Engineer: The target is orange carotenoid-binding protein from Cyanophyceae: MTFTTSAYDQGKADIKKLSVDDQLGLLWFVYTQMGKSITPAAPGASGSDIAQGLFEQVKPLPHPEQLQVMRDIASKANTELSRMYGSMSPETKLAFWYFLAVGMDEGTIIPVPPDYQLPEAGKALLGKIEGMDFQQQIDFLRGTILEMGAEAAPGAGI

The starting minibinder is: MTEEEVIEIFVRLARKKFSKEEAEEFERVLRREAEFFKGSGAGYYLYAYLTFIAKRFISYLRRKRR

Computed backbone of the complex, before any changes:
Amino acid sequence: MTFTTSAYDQGKADIKKLSVDDQLGLLWFVYTQMGKSITPAAPGASGSDIAQGLFEQVKPLPHPEQLQVMRDIASKANTELSRMYGSMSPETKLAFWYFLAVGMDEGTIIPVPPDYQLPEAGKALLGKIEGMDFQQQIDFLRGTILEMGAEAAPGAGI
Amino acid sequence: MTEEEVIEIFVRLARKKFSKEEAEEFERVLRREAEFFKGSGAGYYLYAYLTFIAKRFISYLRRKRR
Repeated sequence: MTFTTSAYDQGKADIKKLSVDDQLGLLWFVYTQMGKSITPAAPGASGSDIAQGLFEQVKPLPHPEQLQVMRDIASKANTELSRMYGSMSPETKLAFWYFLAVGMDEGTIIPVPPDYQLPEAGKALLGKIEGMDFQQQIDFLRGTILEMGAEAAPGAGI
Repeated sequence: MTEEEVIEIFVRLARKKFSKEEAEEFERVLRREAEFFKGSGAGYYLYAYLTFIAKRFISYLRRKRR
């Protein structure tokens, strides 16, 4: 991961000051507030891996429990599913959040409440992110996601 | 599908939708991010991540053009 100067470093510090729910809200705003997308046909996938396995455990939960799992992951709470996330490789962690986002669009995963508003600190942080160049924005978002999850048991890795 | 085949899907679409300079910026970042998946065997996850990158770039361009 390549870091540039103070705006990027300050953004990382600022996100940690938000409540867990506001961190999740910020990620949602960044991910779902996009305009038209480029969406080529997805290639077929076969064989489950850890990201899909974790998603399949979250998907059947009642919506409040789905949210609690996401909170646990974001806060590094020492729960089974948070440790499972924490043991994932970087690409698997990224894929998990993509599955959640698709589920939110399809209605199988709890959406952000329609009346939710970012607090002033969250709006300020969003502005800082939008002021970064494209590479920095991606570095920030990836770094935020990869730092989540509780530490896995020794010797567990994916 | 190989990692390069997945990458080329997004690059070709970007060249159709964006200016030459925009497509070049997109391709540079896209290829750098795809390196996280090098050797992983997880082409579906690469596709999913690169879709996210593309969506983020569209949002970035909208703000830049304002």

Analyst: All structures and binding outcomes here are computed predictions, not measurements.

Engineer: Is A48W expected to increase the binder's affinity for the target?

Analyst: No, little change is expected, so the start remains the incumbent. Ala48, in the binder's third helix, touches target Tyr98. Tryptophan keeps that contact and reaches target Pro40, but neighbouring contacts rearrange, perhaps cancelling any benefit.

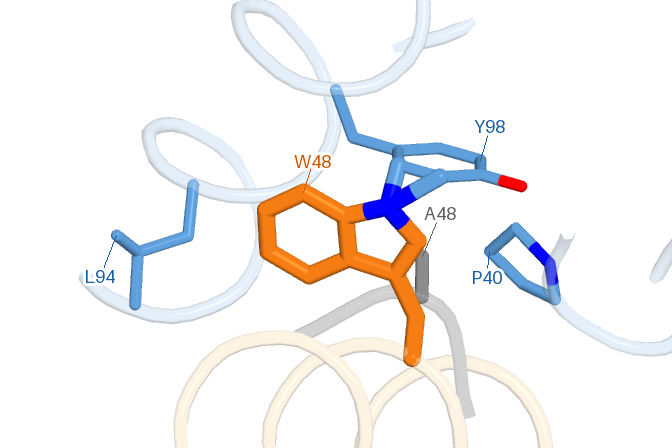
A48W near target Pro40, Leu94 and Tyr98, with the old side chain gray, the new one orange and target residues blue. The close-ups each come from a single predicted structure, whose polar contacts are dashed; the text goes by what most predictions agree on, which may be fewer bonds.

Engineer: How would Y60L change engagement with the target?

Analyst: It greatly weakens predicted engagement. Tyr60, late in helix 3, lies against target Asp133 and Phe134. The mutant cannot be placed reliably, so I can only infer that leucine is a poor substitute for the broad aromatic ring.

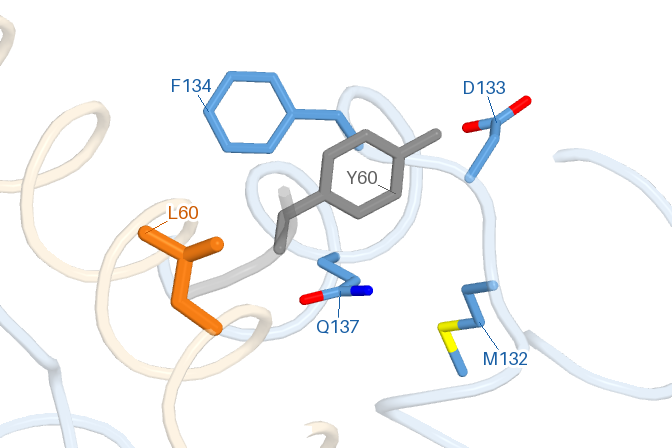
Y60L laid onto the earlier pose, near target Asp133, Phe134 and Gln137.

Engineer: Is complex formation favoured or disfavoured by K17H+F37K?

Analyst: Strongly disfavoured in the prediction, with no dependable pose. Lys17 in helix 1 only grazes target Ile38, whereas the binder's loop residue Phe37 rests on target Glu91 and Leu94. Replacing that ring with a charge is the likelier cause, though neither edit is isolated.

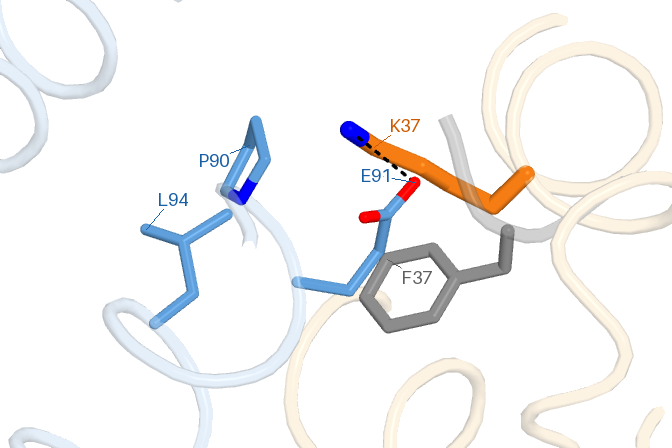
F37K beside target Pro90, Glu91 and Leu94.

Engineer: Is A54F expected to raise affinity?

Analyst: Yes, an increase is expected, and this mutant becomes the incumbent. Neither alanine nor phenylalanine at this helix 3 position holds a steady contact with the target, so the contacts don't explain the gain.

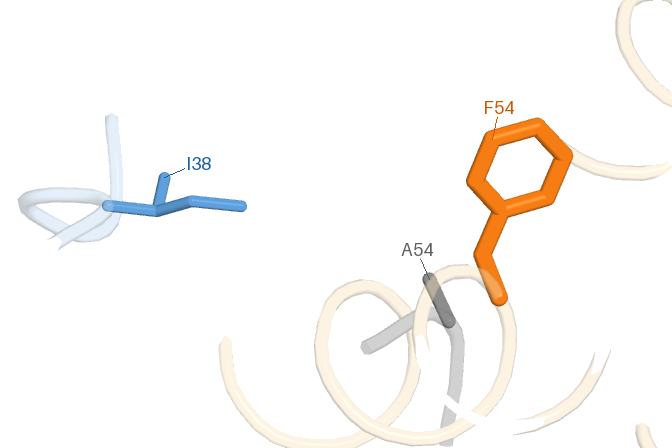
A54F shown with target Ile38.

Engineer: What would Y60A+R63I do to engagement?

Analyst: Modelled engagement falls sharply, and the pose becomes uncertain. The edits remove the ring lying on target Asp133 and Phe134, along with binder Arg63's salt bridge to target Glu130 and hydrogen bond to Gln33. Either loss could loosen this end of helix 3.

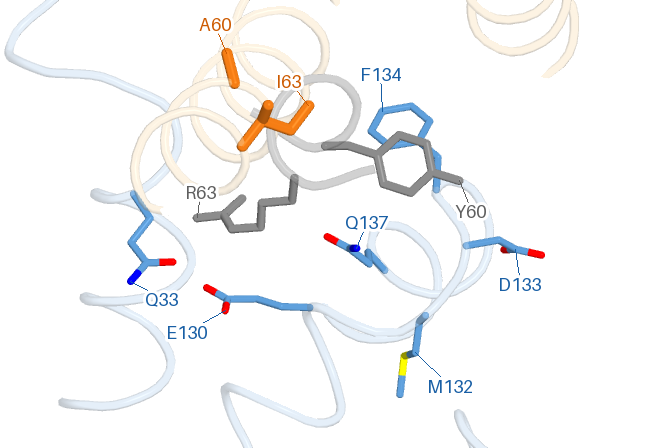
Y60A+R63I laid onto the earlier pose, near target Gln33, Glu130, Asp133 and Phe134.

Engineer: Does Y45L+R56D favour or disfavour the complex?

Analyst: It is predicted to disfavour it heavily, leaving no reliable placement. In helix 3, Tyr45 meets target Ala95 and Phe99, while Arg56 lies along target Met34, Phe134 and Ile138 and hydrogen-bonds to Gln137. A short, acidic aspartate probably suits that greasy patch badly, but leucine may share the blame.

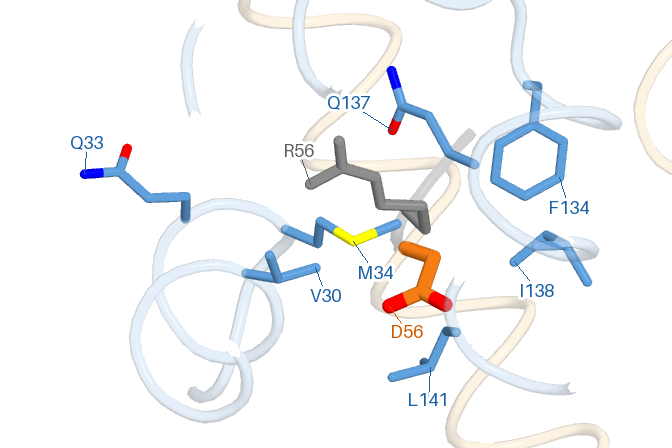
R56D among target Met34, Phe134, Gln137 and Ile138.

Engineer: Should we expect higher affinity from A48L+S59V?

Analyst: Yes, a rise is predicted, and both helix 3 edits join the incumbent. Leu48 settles against target Tyr98, which alanine only brushed in the previous incumbent. Val59 trades serine's hydrogen bond to the target's Gln33 backbone for packing against Gln33 and Met34. Fuller nonpolar contact plausibly helps, though neither edit can be credited alone.

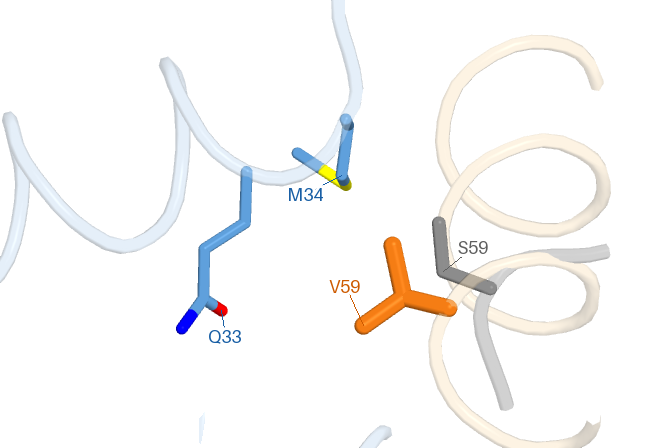
S59V beside target Gln33 and Met34.

Engineer: How would R56K alter engagement?

Analyst: It weakens computed engagement. Binder Arg56 hydrogen-bonds to target Gln33 and Gln137 and touches Met34, Phe134 and Ile138, while lysine retains only Phe134. Positive charge alone seems insufficient without arginine's reach and its flat, hydrogen-bonding tip.

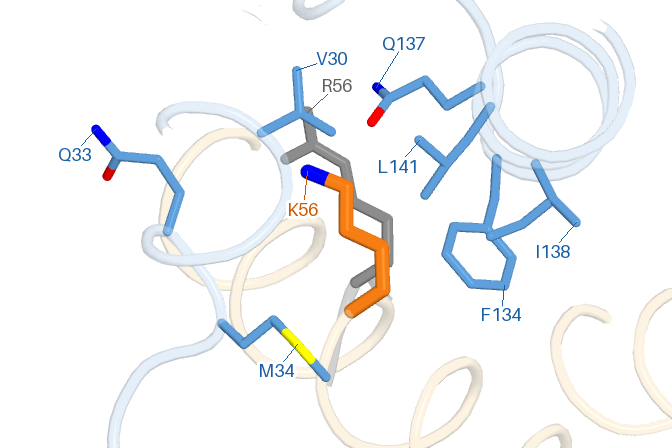
R56K among target Gln33, Met34, Phe134, Gln137 and Ile138.

Engineer: Is the complex favoured or disfavoured by Y49W+F57Y?

Analyst: Neither, by prediction, so the incumbent stays. In helix 3, Trp49 keeps tyrosine's contact with target Leu94 and adds Arg142, while Tyr57 meets target Phe134 as phenylalanine did. Binder Phe52 loses target Ile138. These aromatic swaps appear tolerated without adding much.

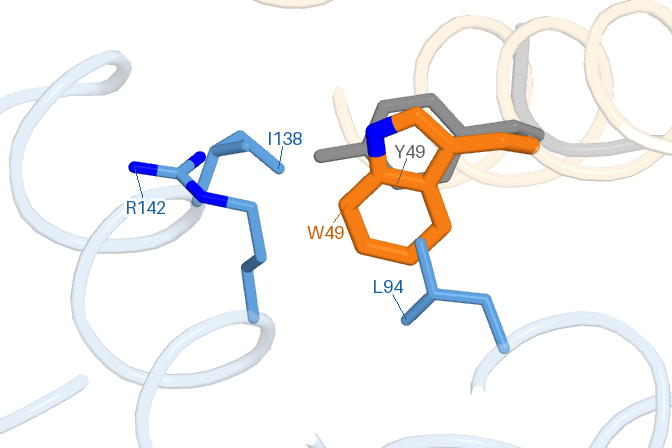
Y49W near target Leu94, Ile138 and Arg142.

Engineer: Is E3K+G41H expected to increase affinity?

Analyst: Yes, an increase is expected, and both edits carry forward. Loop residue His41 reaches target Asp49, where glycine had no steady contact, and the backbones of binder Lys38 and Gly39 gain hydrogen bonds to target Glu91. Position 3, in helix 1, makes no lasting contact either way. That points to the loop, without separating the edits.

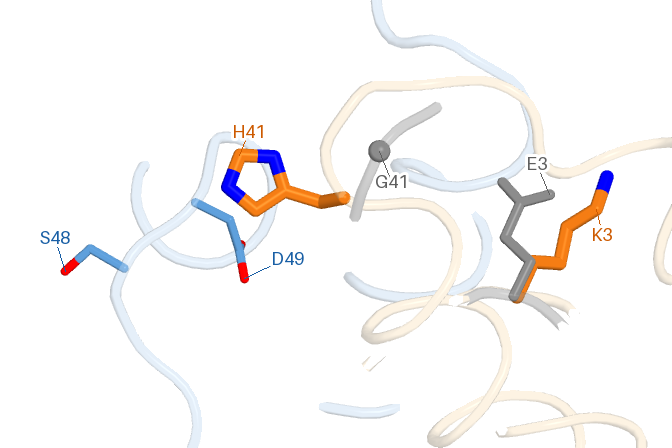
E3K+G41H with target Ser48 and Asp49, the old binder laid onto the new pose.

Engineer: How would R32N+F57Y affect engagement?

Analyst: Predicted engagement is about unchanged, and neither edit is kept. Arg32 in helix 2 forms a salt bridge with target Asp139 but also sits near the positive Arg142. Asparagine scarcely reaches either, so lost attraction and relieved repulsion may balance. Binder Tyr57 maintains the contact with target Phe134.

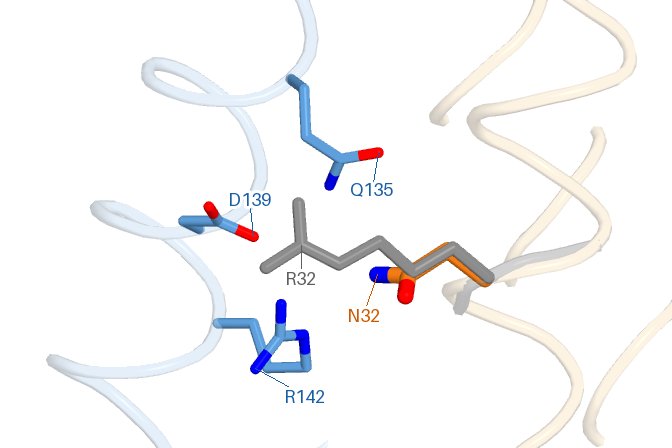
R32N near target Gln135, Asp139 and Arg142.

Engineer: Does F57Y alone favour or disfavour complex formation?

Analyst: Neither; modelled formation is essentially unaffected, and the incumbent holds. Both rings rest against target Phe134, and the added hydroxyl finds no evident partner.

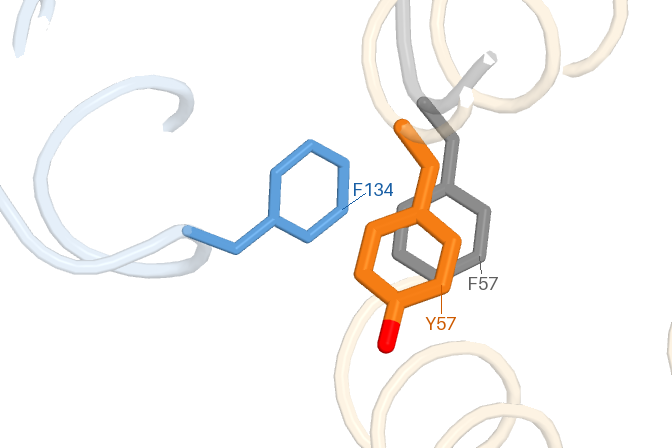
F57Y beside target Phe134.

Engineer: Would F57E be expected to raise affinity?

Analyst: No, a large decrease is expected, and the mutant has no trustworthy pose. Since phenylalanine and tyrosine both serve here, target Phe134 seems to want an aromatic neighbour, whose surface a charged glutamate cannot supply.

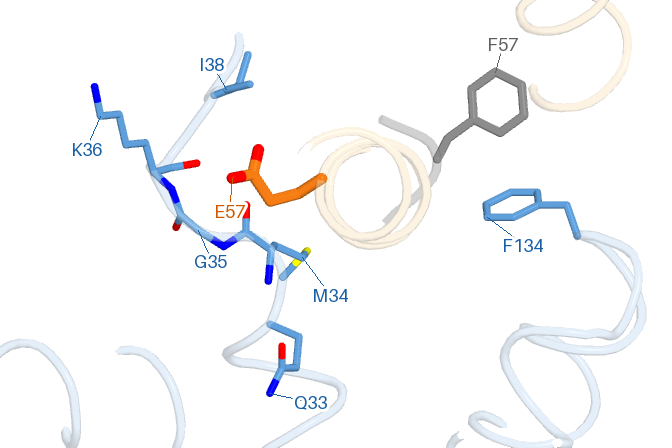
F57E laid onto the earlier pose, with target Met34, Lys36, Ile38 and Phe134.

Engineer: How would K38H+Y47F change engagement?

Analyst: It greatly weakens predicted engagement, and the pose shifts. Tyr47 in helix 3 hydrogen-bonds to the target's Ala41 backbone and touches Ala42 and Pro43; phenylalanine ends up at target Leu94 instead. The binder's loop also loses its backbone bonds to target Glu91. The missing hydroxyl may have held the binder in register, but K38H could contribute.

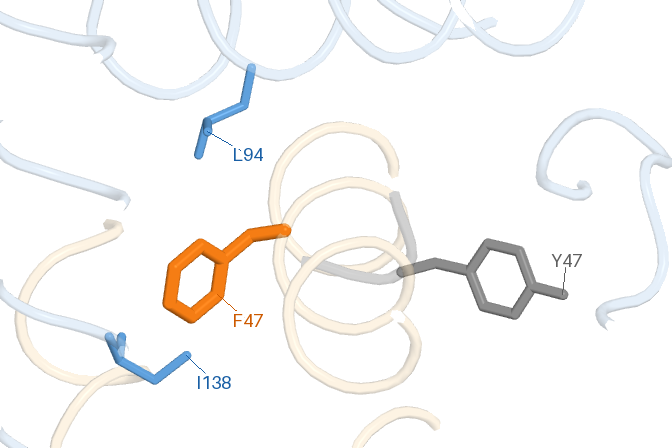
Y47F near target Leu94 and Ile138, the old binder laid onto the new pose.

Engineer: Is complex formation favoured or disfavoured by F37L?

Analyst: Disfavoured, according to the prediction. Leucine keeps the loop's contacts with target Glu91 and Leu94 and even adds Pro90, so lost contacts don't explain it. A flat ring may simply fit better.

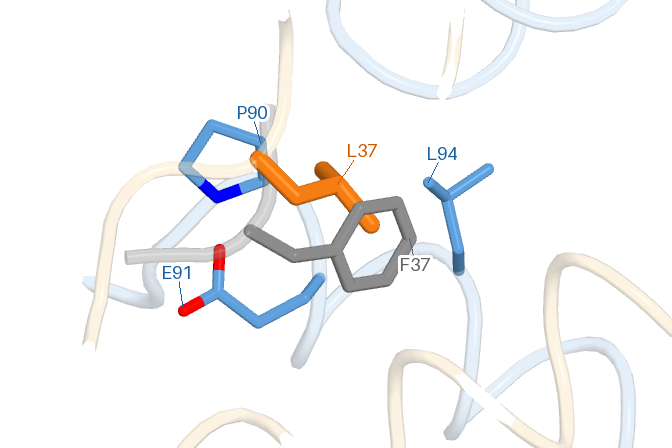
F37L beside target Pro90, Glu91 and Leu94.

Engineer: Is higher affinity expected from F37Y+Y60I?

Analyst: No, a steep drop is expected. Binder Tyr37 keeps target Glu91 but loses Leu94. Binder Ile60 stays on target Phe134 and exchanges Asp133 for Gln137. Both sites change, so this mutant cannot apportion the damage.

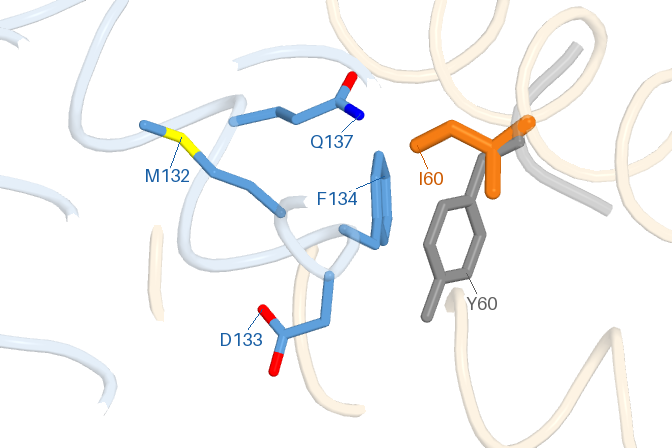
Y60I near target Asp133, Phe134 and Gln137.

Engineer: What would F37Y alone do to engagement?

Analyst: It weakens modelled engagement severely, so it could account for the previous result by itself. Contact with target Leu94 again disappears while Glu91 remains. The site seemingly accommodates phenylalanine but not an extra polar hydroxyl.

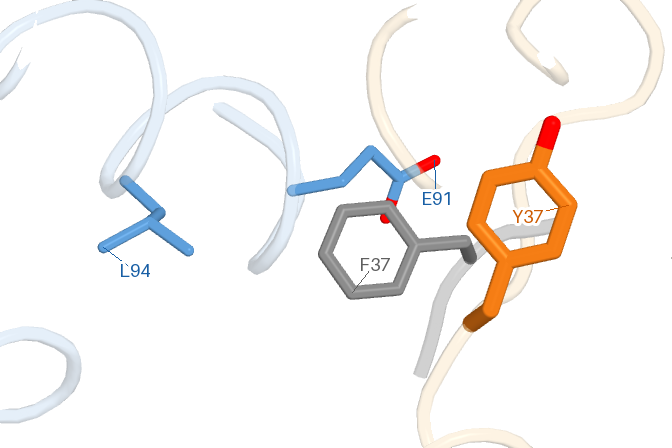
F37Y beside target Glu91 and Leu94.

Engineer: Does L13P favour or disfavour the complex?

Analyst: Neither, as computed, and the edit is not kept. Leu13 in helix 1 touches target Pro40, and proline gives up that contact, suggesting it contributes little. Proline usually disrupts helices, though, so I would not generalise this tolerance.

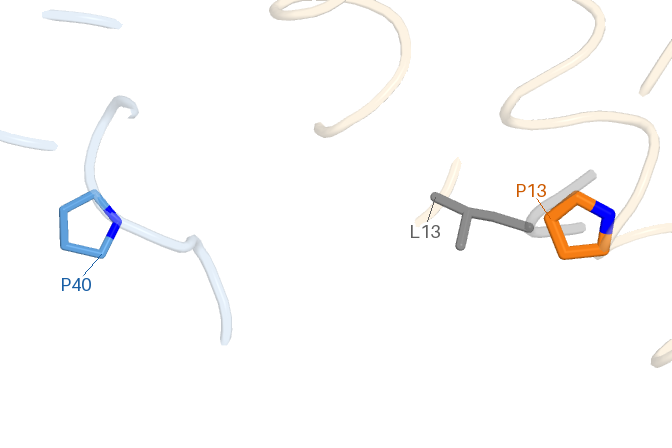
L13P shown with target Pro40.

Engineer: Is F36Y+Y60T expected to increase affinity?

Analyst: No, a large decrease is expected. Tyr36 in helix 2 retains phenylalanine's contacts with target Pro90, Arg142 and Leu146 and adds a hydrogen bond to Arg142. Binder Thr60 bonds to target Gln137 but abandons Asp133 and Phe134. Given Y60L, losing that ring is the likelier cause.

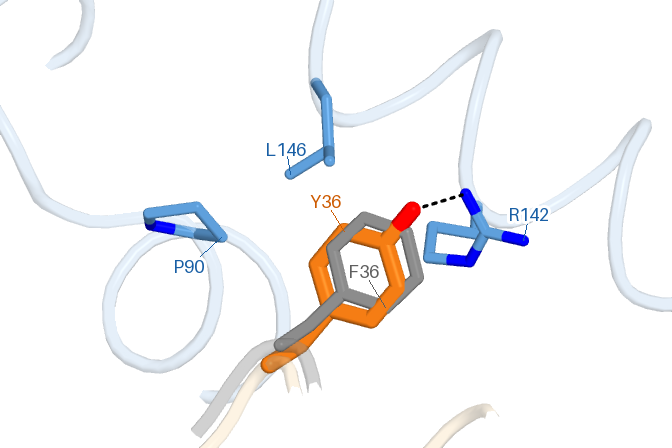
F36Y near target Pro90, Arg142 and Leu146.

Engineer: Which design comes out best overall?

Analyst: The incumbent carrying E3K+G41H+A48L+A54F+S59V, which has a confidently modelled interface and is predicted to bind far better than the start. Its sequence is: MTKEEVIEIFVRLARKKFSKEEAEEFERVLRREAEFFKGSHAGYYLYLYLTFIFKRFIVYLRRKRR

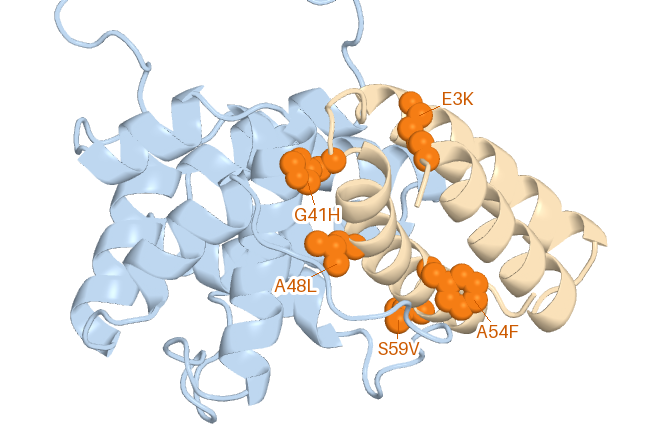
The whole final complex, with the target pale blue, the binder pale orange and side chains that differ from the start as orange spheres.

Engineer: What does this target want from a binder?

Analyst: Around target Phe134, the predictions favour phenylalanine or tyrosine at binder position 57, tyrosine at 60, and arginine at 56 bonding to target Gln137. Against target Glu91 and Leu94, they favour phenylalanine at 37 over leucine and especially tyrosine.

Paired edits give less certain support to binder Tyr47 bonding to the target's Ala41 backbone, Leu48 against target Tyr98, and His41 beside target Asp49. Binder Lys3, Phe54 and Val59 belong to the best design but lack steady target contacts there, and only Phe54 shows a predicted benefit on its own.

The predictions argue against glutamate at 57, lysine at 56, and removing the rings at 37 or 60. Extra bulk, such as tryptophan at 48, or a new hydrogen bond is no guarantee of better predicted binding.